An arginine on a helix of the target, a Streptococcus glycosyltransferase family 2 protein, meets the starting nanobody through its charge, the flank of its side chain and its backbone. Beside it runs a target strand that pairs with the binder's CDR3 loop. All structures and binding outcomes here come from computation rather than experiment.

Target sequence: MKNELISIIVPIYNVENYLRMCLDSIQNQTYTNFECLLINDGSLDNSAEICREYAAKDSRFRYFEKENGGVSSARNLGIERSEGVYITFVDSDDWVEPDYLEVLYSTIVQEKADISVSTYKQFNTKENCWYLHSFQRGYESAFLKMMN

Starting nanobody: QVQLQESGGGLVQAGGSLRLSCAASGRTSSANEMGWFRQAPGKEREFVATIKVNGGITYYTDSVKGRFTISRDNAKNTVYLQMNSLKPDDTAVYYCAAFAEEDEDGPDYEFTWYWGQGTQVTVSS

Numbering is sequential along each chain, with no antibody scheme. Each candidate carries substitutions in the best binder so far, the incumbent, and is compared with it.

## Candidate 1: D108T and Y109F

In CDR3, D108 forms a salt bridge with target R81, and Y109 shares a backbone hydrogen bond with target E65. Is D108T with Y109F predicted to improve on the incumbent?

Prediction: No, a large step backward. No reliable pose emerges. Losing the salt bridge may contribute, but the two effects cannot be separated.

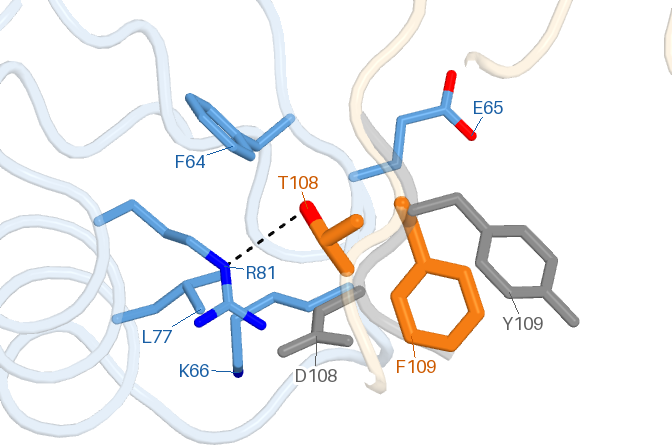
D108T and Y109F near target E65 and R81, with old side chains gray, new ones orange and target residues blue. In every panel, a dashed line is a polar contact in that particular model; only those that persist from model to model count as bonds in the text.

## Candidate 2: Y59L

Y59, in CDR2, only grazes target R52. Does Y59L make a stronger binder or a weaker one?

Prediction: Neither; it binds about equally. Leucine brushes target E49 and R52, suggesting a peripheral position. Y59 stays.

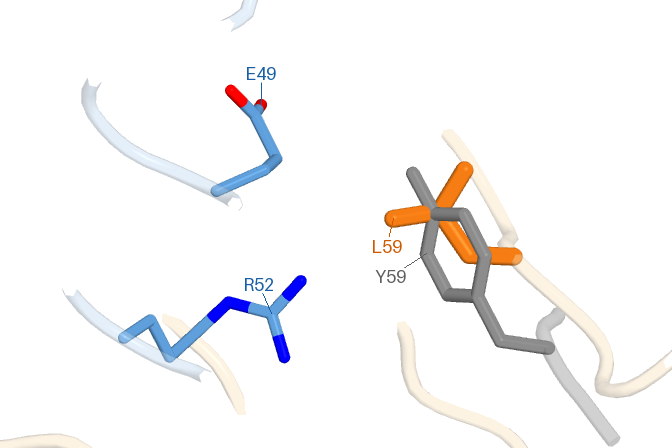
Y59L beside target E49 and R52.

## Candidate 3: Y109K and F111Y

Binder Y109 and F111 pair backbone to backbone with target E65 and Y63 respectively, and F111 rests against both. What happens to binding with Y109K and F111Y?

Prediction: It improves greatly, and this becomes the incumbent. Both positions keep their contacts. Binder D108 gains a backbone hydrogen bond to target R81, while binder E33 approaches the like-charged target E49. Lysine may suit the acidic target E65, but the contacts do not clearly explain the gain or credit either substitution.

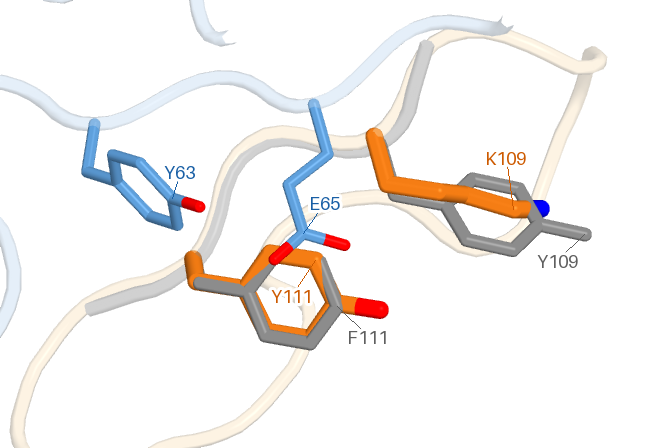
Y109K and F111Y with target Y63 and E65.

## Candidate 4: F99L and D108T

In CDR3, F99 lies against target R52 and Y63, while D108 touches target L77 and hydrogen-bonds to R81. Would F99L with D108T raise or lower binding?

Prediction: Lower it sharply, most likely. T108 still touches target L77 but loses the hydrogen bond. L99 scarcely reaches target R52, and binder W113 stops packing against that arginine. Either substitution could be responsible.

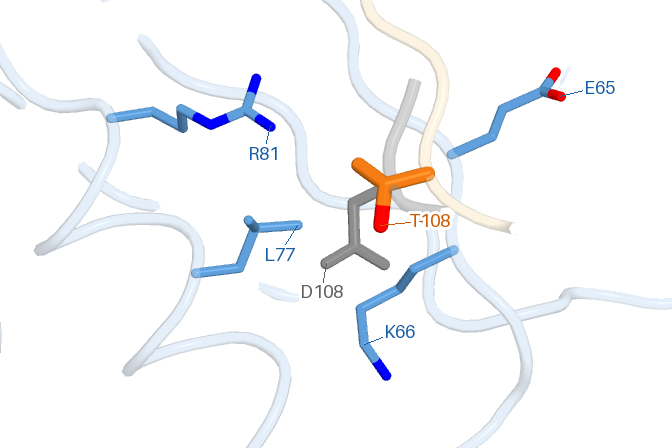
D108T near target L77 and R81.

## Candidate 5: F99L

Here only binder F99, the ring against target R52 and Y63, changes. How would F99L alter the interaction?

Prediction: It would weaken it greatly. Leucine touches target R52 but loses Y63, and binder W113 again loses its packing against the arginine. A broad aromatic ring probably spans this surface better than a smaller, branched side chain.

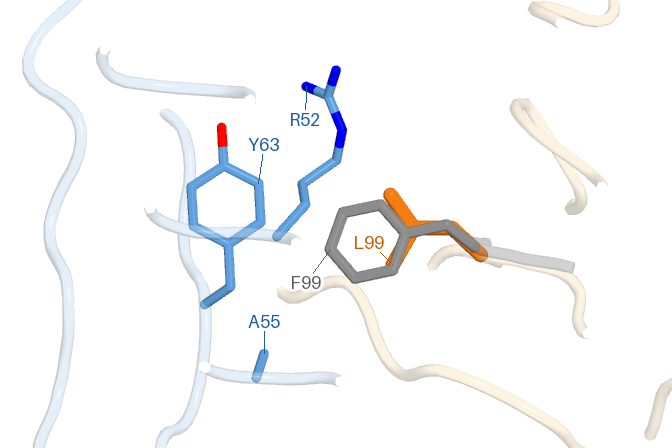
F99L among target R52, A55 and Y63.

## Candidate 6: W113S

W113, in CDR3, covers target R52, A55 and A56 and hydrogen-bonds to the arginine's backbone. Does W113S give better affinity?

Prediction: No, far poorer affinity. Serine only skims target A56, and the nanobody shifts. Its framework picks up contacts with target N46, E53 and K57, while binder K52 loses its salt bridge to target E49. Tryptophan's large ring system seems to anchor the original pose.

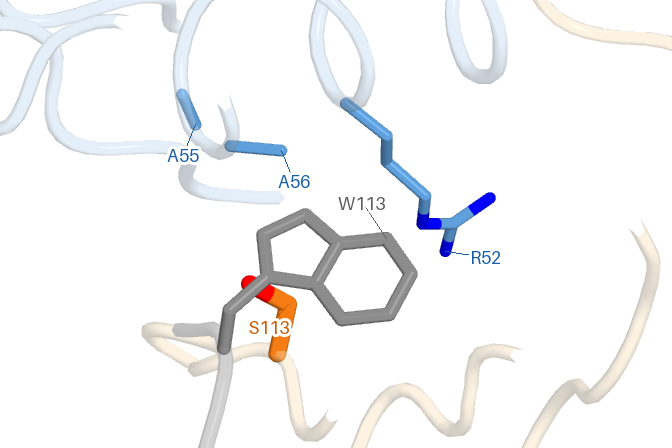
W113S facing target R52, A55 and A56.

## Candidate 7: E110D

E110, in CDR3, makes a salt bridge with target R62 and leans on target F64. Is E110D expected to be an improvement?

Prediction: No, a major setback. The binder cannot be placed with confidence. Aspartate keeps the charge but is one carbon shorter, so reach probably matters.

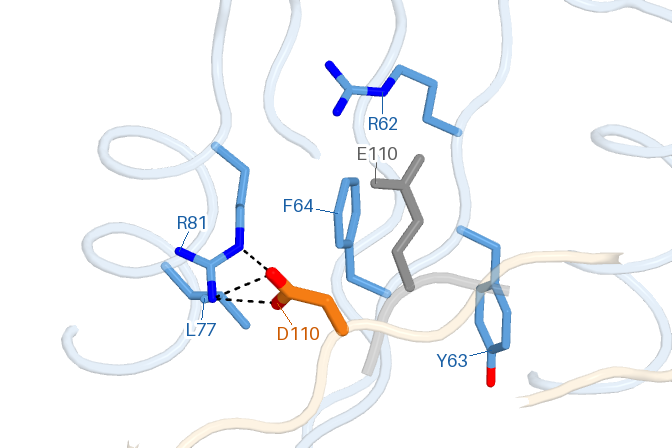
E110D near target R62, F64 and R81.

## Candidate 8: F99L and E104D

Binder F99 contacts target R52 and Y63, whereas E104, also in CDR3, has no lasting partner. Do F99L and E104D make a stronger binder or a weaker one?

Prediction: A much weaker one. D104 remains unengaged, and L99 again misses target Y63. F99L alone gives a large drop, so it probably suffices here.

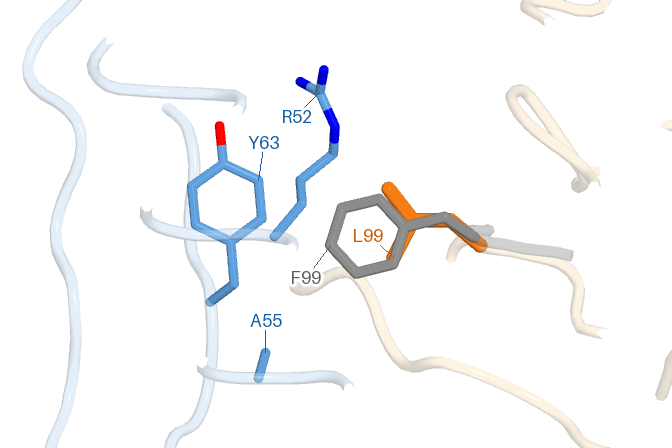
F99L beside target R52, A55 and Y63.

## Candidate 9: D108Y

Binder D108 touches target L77 and has a backbone hydrogen bond to target R81. What happens to binding with D108Y?

Prediction: It is roughly unchanged. Tyrosine nestles against target F64, K66, L77 and R81 and hydrogen-bonds to that arginine. The broader contact brings no clear gain, and D108 stays.

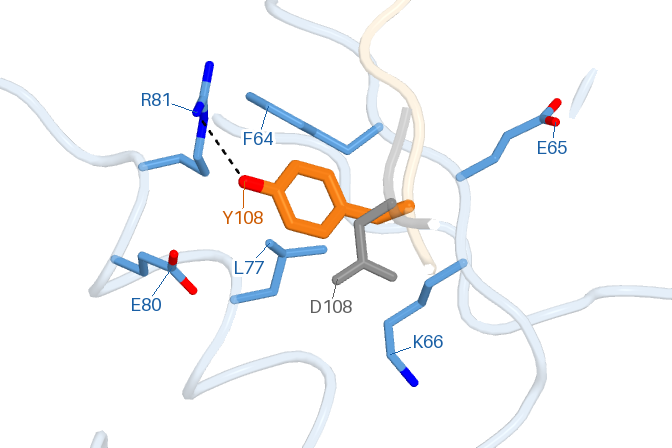
D108Y among target F64, K66, L77 and R81.

## Candidate 10: E33D and K109H

E33, in CDR1, both packs and forms a salt bridge with target R52. Binder K109 pairs with the backbone of target E65. Would E33D with K109H raise or lower binding?

Prediction: Most likely lower it, by a lot. D33 keeps the salt bridge but loses the packing, H109 keeps the backbone bond, and binder W115 gains contact with target A56. The shorter acid or the loss of lysine's charge could be the cause; neither is tested alone.

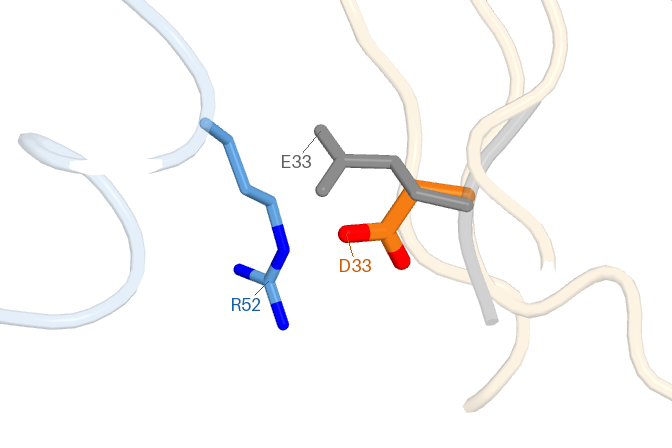
E33D next to target R52.

## Candidate 11: F99L and W113Y

Binder F99 and W113 together cover target R52, A55, A56 and Y63. How would F99L with W113Y change the interaction?

Prediction: It would weaken it severely. No dependable pose is found. Since F99L is already costly, this says little about tyrosine itself.

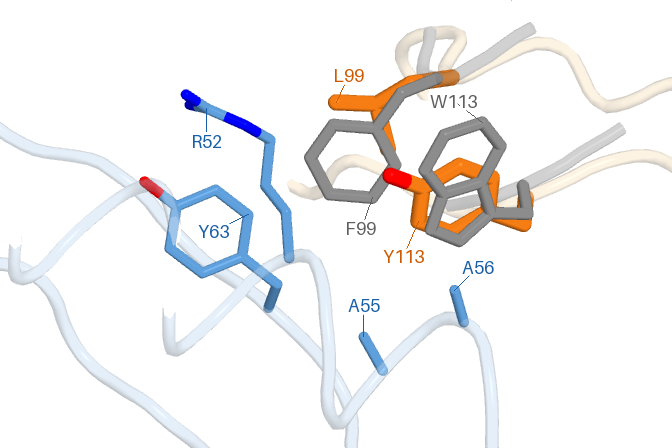
F99L and W113Y with target R52, A55, A56 and Y63.

## Candidate 12: E101I

E101, in CDR3, makes no persistent contact with the target. Does E101I give better affinity than the incumbent has?

Prediction: Yes, better affinity, making this the new incumbent. Isoleucine has no steady contact either, but the loop's other contacts change. Binder D103 gains a salt bridge with target R81 as binder D108 loses its hydrogen bond there. Binder P107 meets target E67, and binder D105 nears the like-charged target E80. The benefit is probably indirect, through loop shape.

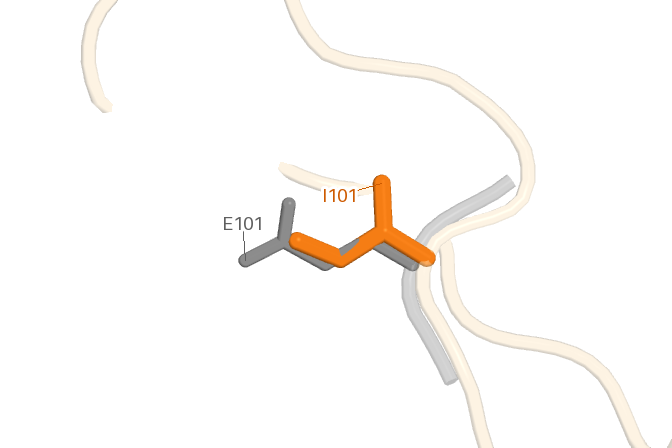
E101I, with no target residue near enough to draw.

## Candidate 13: W113H

Binder W113 still lies across target R52, A55 and A56, bonded to the arginine's backbone. Is W113H predicted to improve on the incumbent?

Prediction: No, a long step backward. No convincing pose results. Histidine can also donate a hydrogen bond, but its smaller, more polar ring presumably cannot replace tryptophan's packing.

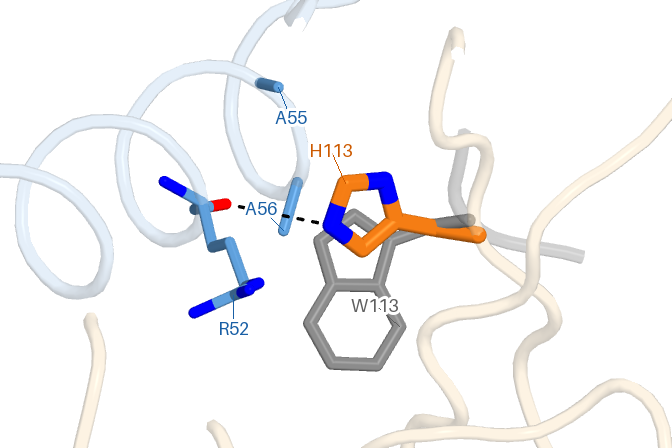
W113H near target R52, A55 and A56.

## Candidate 14: F99L and W113H

Binder F99 and W113 both press against target R52. Do F99L and W113H together make a stronger binder or a weaker one?

Prediction: A far weaker one. L99 now touches target R52, A55 and A56, while H113 meets target S59 and bonds to the backbone of A55. Binder E33 loses its salt bridge to the arginine. The rearranged contacts apparently cannot make up for the original rings.

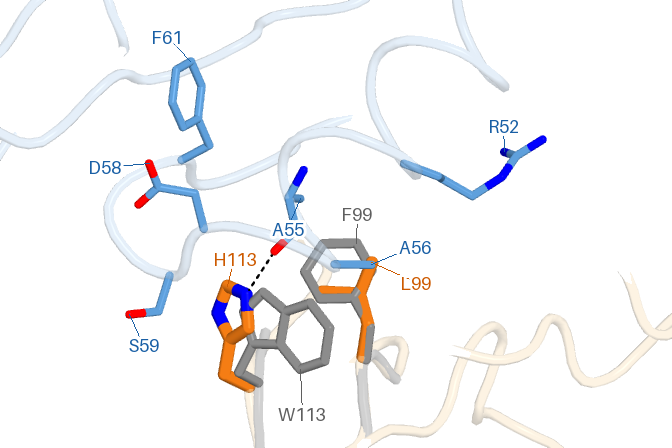
F99L and W113H near target R52, A55, A56 and S59, with the old binder overlaid on the new pose.

## Candidate 15: K52R and P107F

Binder K52, in CDR2, forms a salt bridge with target E49 close to the like-charged target R52. P107, in CDR3, touches target E67. What happens to binding with K52R and P107F?

Prediction: It gets much weaker. The new arginine loses the salt bridge yet stays near target R52, while F107 keeps the contact with target E67. Uncompensated repulsion or the loss of proline's rigidity could explain the drop.

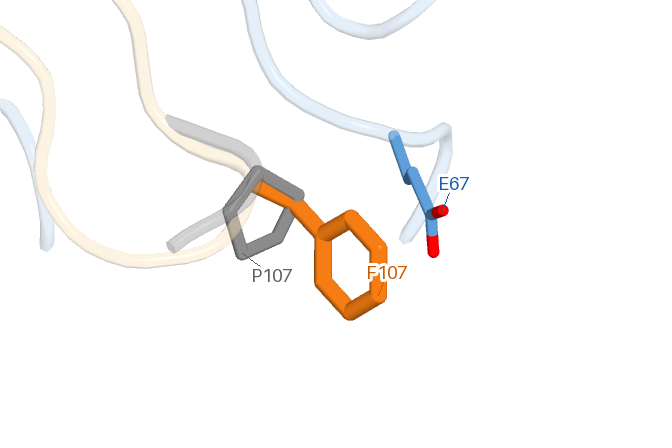
P107F beside target E67.

## What this target wants

The best design overall is candidate 12, which carries E101I, Y109K and F111Y and is predicted to bind far better than the start.

Final sequence: QVQLQESGGGLVQAGGSLRLSCAASGRTSSANEMGWFRQAPGKEREFVATIKVNGGITYYTDSVKGRFTISRDNAKNTVYLQMNSLKPDDTAVYYCAAFAIEDEDGPDKEYTWYWGQGTQVTVSS

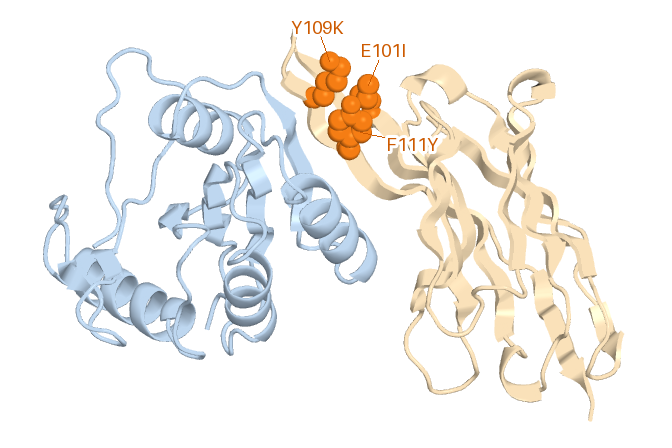
The final complex, with the target pale blue, the binder pale orange and side chains changed from the start as orange spheres.

Around target R52, the predictions favor large aromatics, with binder F99 reaching target Y63 and binder W113 covering target A55 and A56. Binder E33 and K52 supply opposite charges to target R52 and E49, although neither is varied alone.

Along the target strand, they favor backbone pairing through binder K109 and Y111, supported only as a pair, with a full-length glutamate at 110 to reach target R62. Isoleucine is preferred to glutamate at binder position 101, while leucine at 59 and tyrosine at 108 are merely tolerated.

The changes they argue against are shrinking binder F99 or W113, shortening E110 and, less certainly, disturbing the charge pairs on the target helix.